The target is a DUF4304 domain-containing protein from unclassified Candidatus Saccharibacteria, possibly just one domain of it. Its binding site consists of a few strand residues, several loops and small parts of helices. The binder is a 78-residue minibinder.

Target sequence: MQSYEEVAREVDGIVDSMGEHIDGNIKKIVIALRMAGFPTSSSCEGHTNWGLPYPWVEVYALEQEGVAWKKTNNLERKKMQSFIEDFNKSHKANHHLLLQNIGIFGAFRLQNVTWDQNAEADLDKLLDYQKEMDSFAEFIFQKLEANN

Starting binder: MIDELVEKALKELKEKAKEDPAEVAVNFHKIIDETIEEVVNLEDYSEEELAEMVREVKKKLLKEHGPEISRSAGVQIY

The two are predicted to dock like this:
């Protein structure tokens, strides 16, 4: 398992397809997920005026070939669901984290809410969702450290 | 066939992005998967062949056209 410092340095060096660094308000959970071994491939901190009004991180194991690709994605999703269940036990009530399946081969997104095209964007909710992502990242850091 | 699927998926993504960028941000993988399923006769392919075909289309589409998708839908692809 890579150290926090190693993974944080790698994540700071990631440049997306547009030449931009990973958004500041999603960076911590991206670091935590990569430390836990999840292959993050796409993300957004959320926006009230463009795209989606909630933060999300996509996990997608494109390096695996064939049927192994589907199997790997499914195992990753089960592992993430276990982290979420443990987080909810230790951080009582009002946690919104869920996994949204994307496509037919088991890739998924970690996000706070199911998309509703009729819902209005709300900055206060967005900030709460970002805070929840940070809390989940801290939970993951602590769980990984305890297993060392 | 991979190039044809990539071109059709890109066209569909761009058309949907003009109508509703959020739809693409949510569903770009679903749109790609459905485009492949519409073009390909699934009975002619094993699960292994189909999974590899979908993987190759997505790799090529995201690598070669990631900026267009990112710009249209407000997503970071890396």
């Amino acid at each position: 398992m890579q150290s926090y410092e190693e993974v944080a340095r790698e994540v700071d060096g990631i440049v997306d397809s547009m030449g931009e660094h990973i958004d500041g308000n999603i960076k911590k959970i991206v670091i935590a997920l990569r430390m836990a071994g999840f292959p993050t491939s796409s993300s957004c901190e959320g926006h009230t005026n463009w795209g989606l009004p909630y933060p999300w991180v996509e996990v997608y194991a494109l390096e695996q070939e064939g049927v192994a690709w589907k199997k790997t994605n499914n195992l990753e999703r089960k592992k993430m669901q276990s982290f979420i269940e443990d987080f909810n036990k230790s951080h009582k009530a009002n946690h919104h984290l869920l996994l949204q399946n994307i496509g037919i081969f088991g890739a998924f997104r970690l996000q706070n809410v199911t998309w509703d095209q009729n819902a209005e964007a709300d900055l206060d909710k967005l900030l709460d969702y970002q805070k929840e992502m940070d809390s989940f990242a801290e939970f993951i850091f602590q769980k990984l450290e305890a297993n060392n | 066939m991979i190039d044809e699927l990539v071109e059709k998926a890109l066209k569909e993504l761009k058309e949907k992005a003009k109508e509703d960028p959020a739809e693409v941000a949510v569903n770009f993988h679903k749109i790609i998967d459905e485009t492949i399923e519409e073009v390909v006769n699934l009975e002619d392919y094993s699960e292994e062949e189909l999974a590899e075909m979908v993987r190759e289309v997505k790799k090529k589409l995201l690598k070669e056209h990631g900026p267009e998708i990112s710009r249209s839908a407000g997503v970071q692809i890396y």

All structures and binding outcomes here come from computation, and none has been measured. Each mutant is built on and compared with the parent, meaning the best design so far, and its changes are carried forward only if it does better.

Q: Does the A73Q+Y78Q mutant lose affinity for the target?

A: Yes, it is predicted to lose affinity. In the parent, the binder's last residue, Tyr78, lies against target Ile14, Asp16 and Ile22, pairs its backbone with Ser41 and hydrogen-bonds to Ser43. Binder Ala73 only grazes the target. The mutant cannot be placed with confidence, so losing the aromatic ring is a likely cause, though not an isolated one.

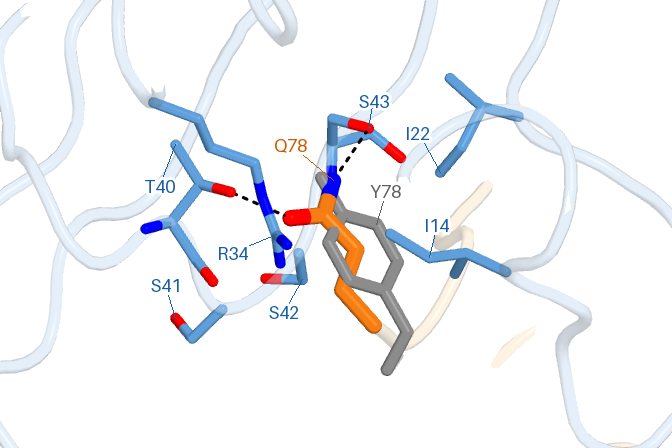
Y78Q, with the old side chain in gray, the new one in orange, and target residues including Ile14, Ile22 and Ser43 in blue. The close-ups each come from a single predicted structure, whose polar contacts are dashed; the text goes by what most predictions agree on, which may be fewer bonds.

Q: Is the R55N+I77F mutant a stronger binder?

A: No, it is predicted to bind about as well. On binder helix 3, Asn55 keeps the arginine's hydrogen bond to the backbone of target Leu62 but no longer reaches Gln64 or Glu65. Binder residue 77 holds target Ser17 through its backbone, which phenylalanine can do just as isoleucine does.

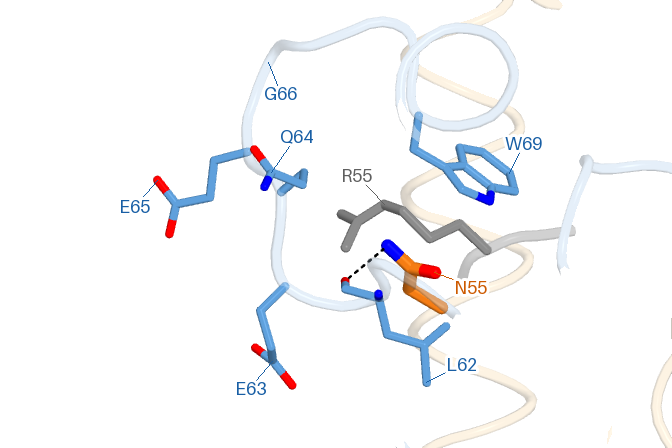
R55N beside target Leu62, Gln64 and Glu65.

Q: I'm deciding whether to order R71Y+Y78S. Does it bind better or worse than the parent?

A: Far worse; predicted binding drops steeply, and no reliable bound structure emerges. Binder Arg71 rests on target Met18 in the parent, so its replacement may contribute. Serine at binder position 78 keeps a hydroxyl but cannot fill the ring's space beside target Ile14 and Ile22, which probably matters more.

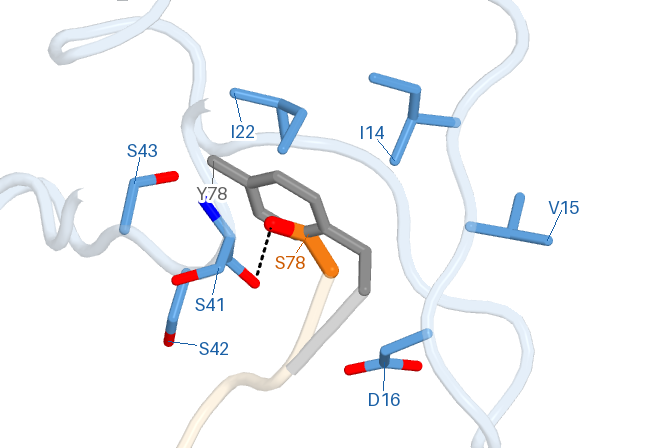
Y78S among target Ile14, Asp16, Ile22 and Ser43.

Q: Does A51Y+Y78L reduce the binder's affinity?

A: Yes, computed affinity falls sharply, and the binder's placement becomes uncertain. A bulky tyrosine replaces binder Ala51 where it meets target Trp69, while Leu78 is hydrophobic but has neither ring nor hydroxyl. Either could hurt, although replacing binder Tyr78 is common to all three losses so far.

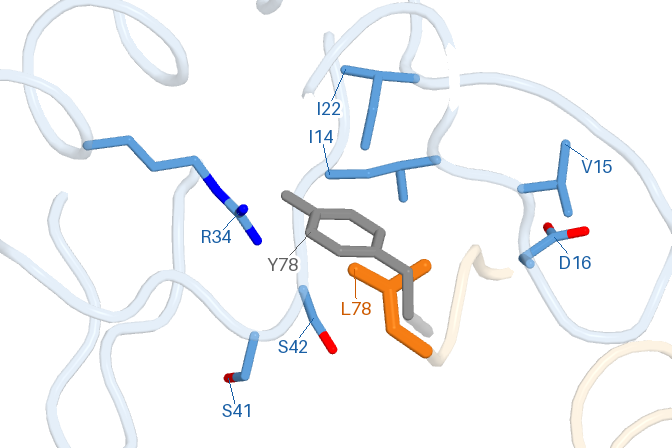
Y78L near target Ile14, Ile22 and Ser41.

Q: Does A25V+D33N make this binder stickier?

A: No, it is modelled as less sticky, with no trustworthy pose to inspect. In the parent's helix 2, Ala25 touches target Leu52 and bonds through its backbone to Arg109, while binder Asp33 hydrogen-bonds to the backbone of target Ile104. Valine may crowd its site, or neutral asparagine may suit that backbone less well than a carboxylate.

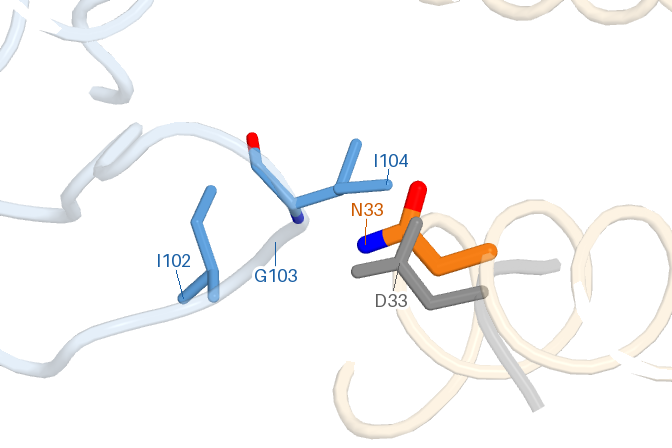
D33N facing target Ile102, Gly103 and Ile104.

Q: Can you tell me whether D20H+K59S improves or worsens binding?

A: Neither; the prediction is neutral. Binder loop residue 20 brushes target Trp115 before and after, and Ser59 on helix 3 gives up only a faint contact with target Leu62. Both positions seem too peripheral to matter much. Binder Lys58 also loses its hydrogen bond to target Tyr60, with no evident net cost.

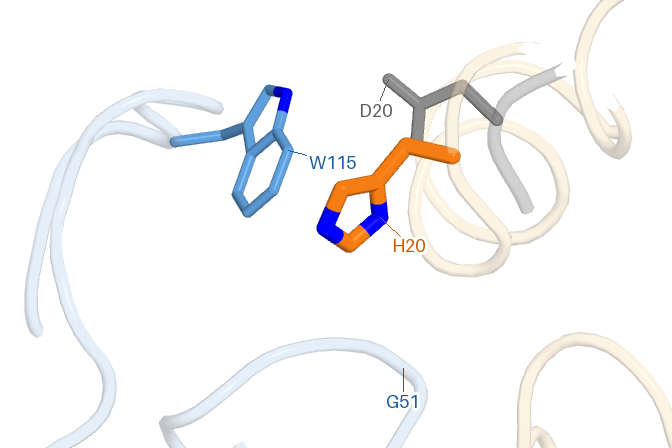
D20H near target Gly51 and Trp115.

Q: Does the D20N+E48D+Q76T mutant lose affinity?

A: No, predicted affinity is preserved. In the binder's tail, Thr76 drops the glutamine's hydrogen bonds to target Asp16, Asp23 and Ser42. It still lies against Asp16 and Ile22 and pairs with the Ser43 backbone, which may be enough. Binder Asp48 only skims target Val67, and binder Asn20 has no lasting contact.

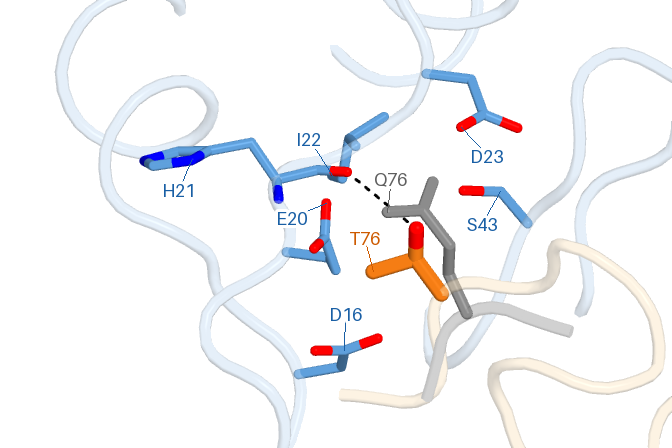
Q76T with target Asp16, His21, Ile22 and Ser43.

Q: Is the E47A+S70D mutant a stronger binder?

A: No, it is expected to bind about as well. On helix 3, Ala47 trades a salt bridge with target Lys70 for contact with Ala68. Binder Asp70 keeps the serine's hydrogen bond to target Ser17 and its contact with Met18, but brings a negative charge near Asp16. Small gains elsewhere may offset these costs.

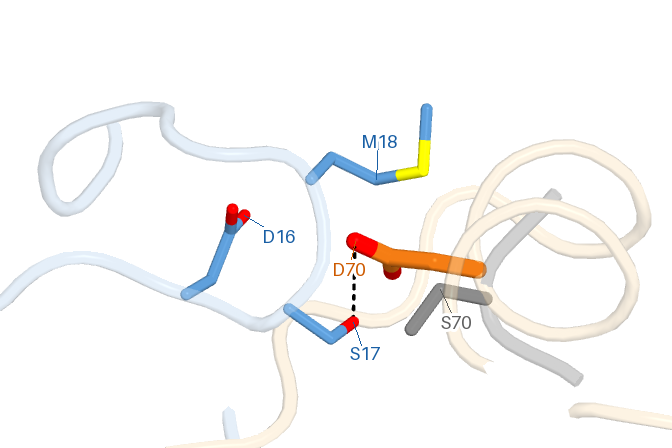
S70D beside target Asp16, Ser17 and Met18.

Q: If I order E47V+S70H, should I expect better or worse binding than the parent's?

A: Worse; computed binding drops, and the bound arrangement is unclear. Valine cannot form the salt bridge to target Lys70, but neither can the alanine tolerated in the previous mutant. That points instead to valine's branched shape, or to histidine being too large beside target Ser17 and Met18.

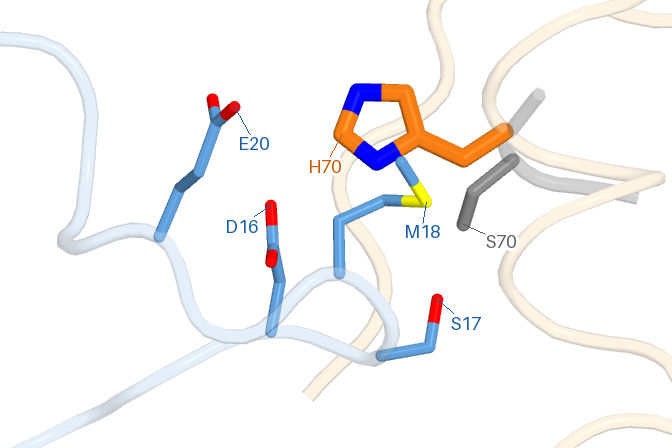
S70H near target Asp16, Ser17, Met18 and Glu20.

Q: Does A51S+R71V reduce affinity for the target?

A: No, modelled affinity seems steady. Binder Ser51 is still small and still sits against target Trp69. Binder Val71 keeps the contact with target Met18 and adds a backbone hydrogen bond to Trp50, so the arginine's charge appears dispensable.

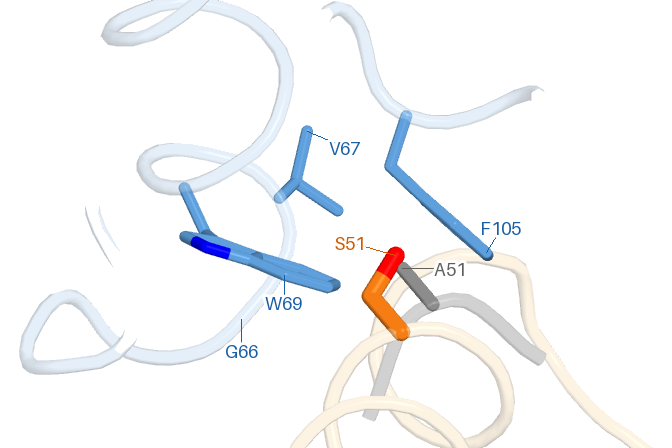
A51S with target Val67, Trp69 and Phe105.

Q: Does A22S+H29Y make the binder stickier?

A: Yes, it is predicted to be stickier, and it becomes the parent. On helix 2, Tyr29 gives up the histidine's hydrogen bond to target Glu58, stays against Tyr60 and reaches Ser41 and Leu62. Binder residue 22 moves from target Trp115 to Trp50 and, as serine, hydrogen-bonds to the Gly51 backbone. Binder Asp33 also gains a bond to target Tyr60. The larger ring and the serine's new bond are both plausible contributors.

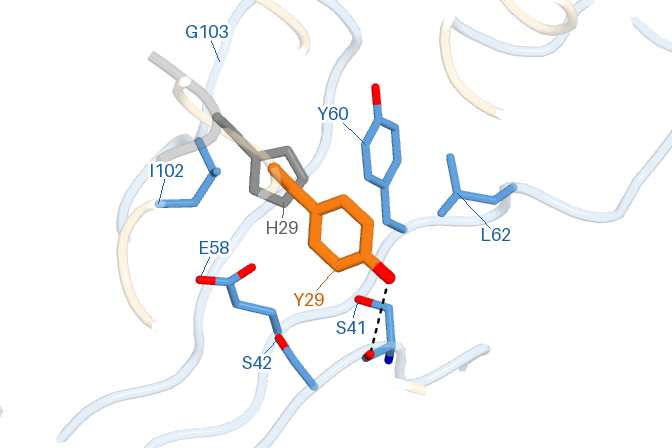
H29Y among target Ser41, Glu58, Tyr60 and Leu62.

Q: Does E47D+G74P improve or worsen binding?

A: It improves predicted binding, and both changes are kept. Binder Gly74 makes only glancing contacts, whereas proline settles against the rings of target His47 and Trp50 and may stiffen the tail. Binder Asp47 forms a salt bridge with target Lys70, where this parent's glutamate bonds to the backbone of Trp69 and Lys70. Either change could supply the gain.

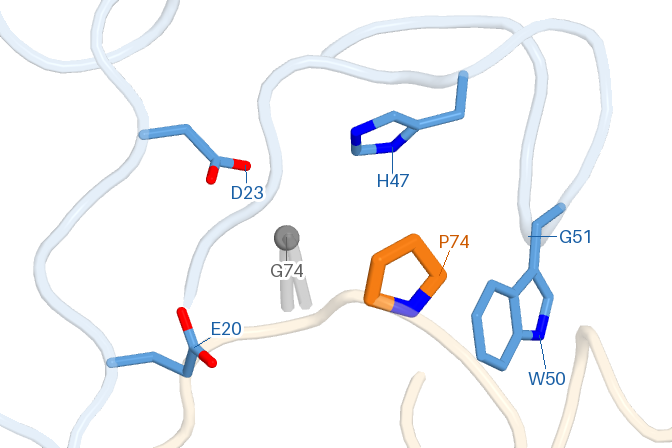
G74P next to target His47, Trp50 and Gly51.

Q: Does the V26I+Y29H+P67G mutant lose affinity?

A: No, computed affinity holds, and the parent stays. Binder His29 regains its bond to target Glu58 while losing Leu62, so tyrosine is apparently not essential here. Binder Ile26 keeps valine's contact with target Leu52 and its backbone bond to Arg109. Binder Gly67 largely lets go of target Met18.

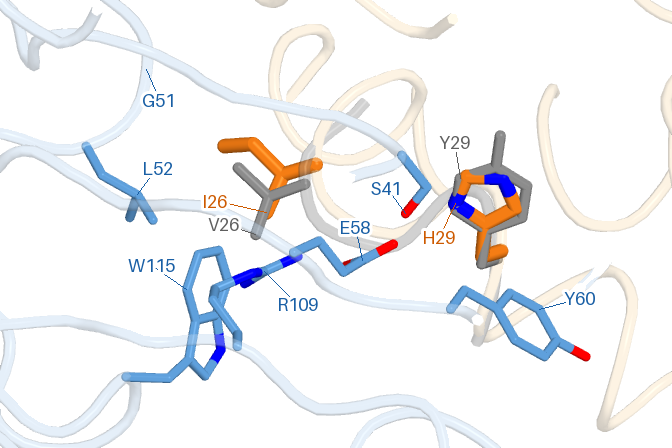
Y29H and V26I with target Leu52, Glu58, Tyr60 and Arg109.

Q: Is the V26I+D33E+P74G mutant a stronger binder?

A: No, it is predicted to be weaker. Back as glycine, binder residue 74 scarcely reaches target His47 and Trp50. The longer binder Glu33 keeps the aspartate's hydrogen bonds but loses close packing with target Tyr60, Gly103 and Ile104. Since V26I is tolerated in the previous mutant, the other two changes are the likelier causes.

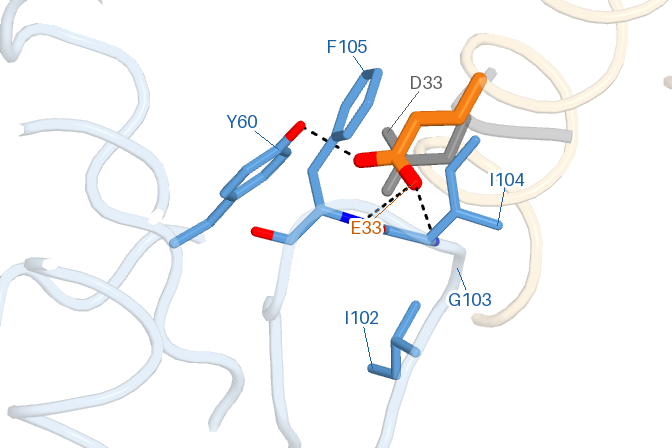
D33E facing target Tyr60, Ile104 and Phe105.

Q: I'm considering ordering L50I+L62H. Does it bind better or worse than the parent?

A: Much worse; modelled binding drops a long way. On binder helix 3, Ile50 still meets target Phe105, and His62 makes fuller contact with target Ser17 than leucine does. Other contacts come and go without explaining so large a loss. A beta-branched residue and a polar one in place of two leucines might disturb the binder's own helix packing.

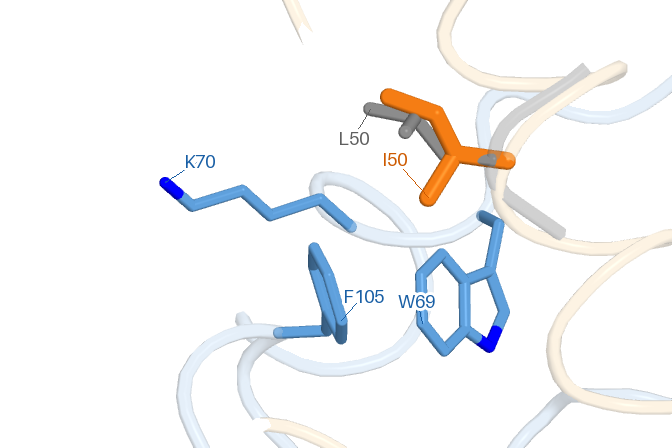
L50I beside target Trp69, Lys70 and Phe105.

Q: Does A51G+A73S+V75A reduce the binder's affinity?

A: No, predicted affinity increases greatly, and all three changes are kept. Binder Gly51 eases away from target Trp69, binder Ser73 still only grazes target Trp50, and binder Ala75 retains valine's contacts with target Cys44 and Trp56. Elsewhere, binder Ala25 now reaches target Trp56, and binder Pro74 reaches target Gly51. Smaller side chains may let the binder sit closer, but the contacts neither explain the size of the gain nor single out one change.

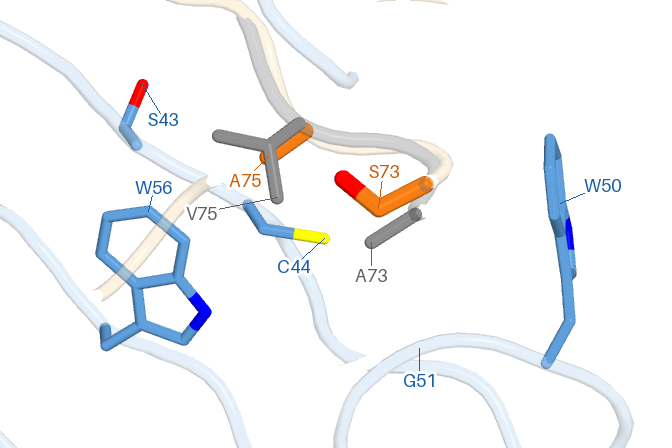
V75A and A73S near target Cys44, Trp50 and Trp56.

That mutant is the best design overall. It carries A22S+H29Y+E47D+A51G+A73S+G74P+V75A and is predicted to bind far better than the start, with a confidently modelled interface.

Final binder: MIDELVEKALKELKEKAKEDPSEVAVNFYKIIDETIEEVVNLEDYSDEELGEMVREVKKKLLKEHGPEISRSSPAQIY

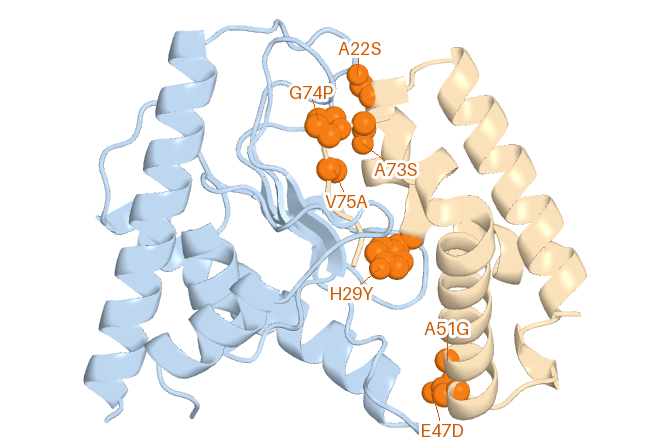
The whole final complex, with the target in pale blue, the binder in pale orange and side chains that differ from the start as orange spheres.

Against this target, the predictions favor a binder whose tail pairs its backbone with the strand at target Ser41 and Ser43. The tail does best ending in Tyr78, its ring against target Ile14 and Ile22. Binder position 76 accepts glutamine or threonine, and the favored tail sets Pro74 against target His47 and Trp50 and a small Ala75 against target Cys44 and Trp56.

On binder helix 2, they favor valine or isoleucine at 26 against target Leu52, tyrosine or histidine at 29 against target Tyr60, and a short carboxylate, Asp33, at the backbone of target Ile104 and Phe105. On helix 3, they favor hydrophobic Leu50 and Val54 against target Phe105, a small residue at 51, and a side chain at 55 that can hydrogen-bond to the backbone of target Leu62. The salt bridge from binder position 47 to target Lys70 appears optional.

The predictions argue most consistently against replacing binder Tyr78. They also disfavor replacing binder Leu50 and Leu62 together and, more tentatively, altering Asp33 or putting bulky residues at 51 or 70. Every mutant combines changes, so each single-position preference remains an inference.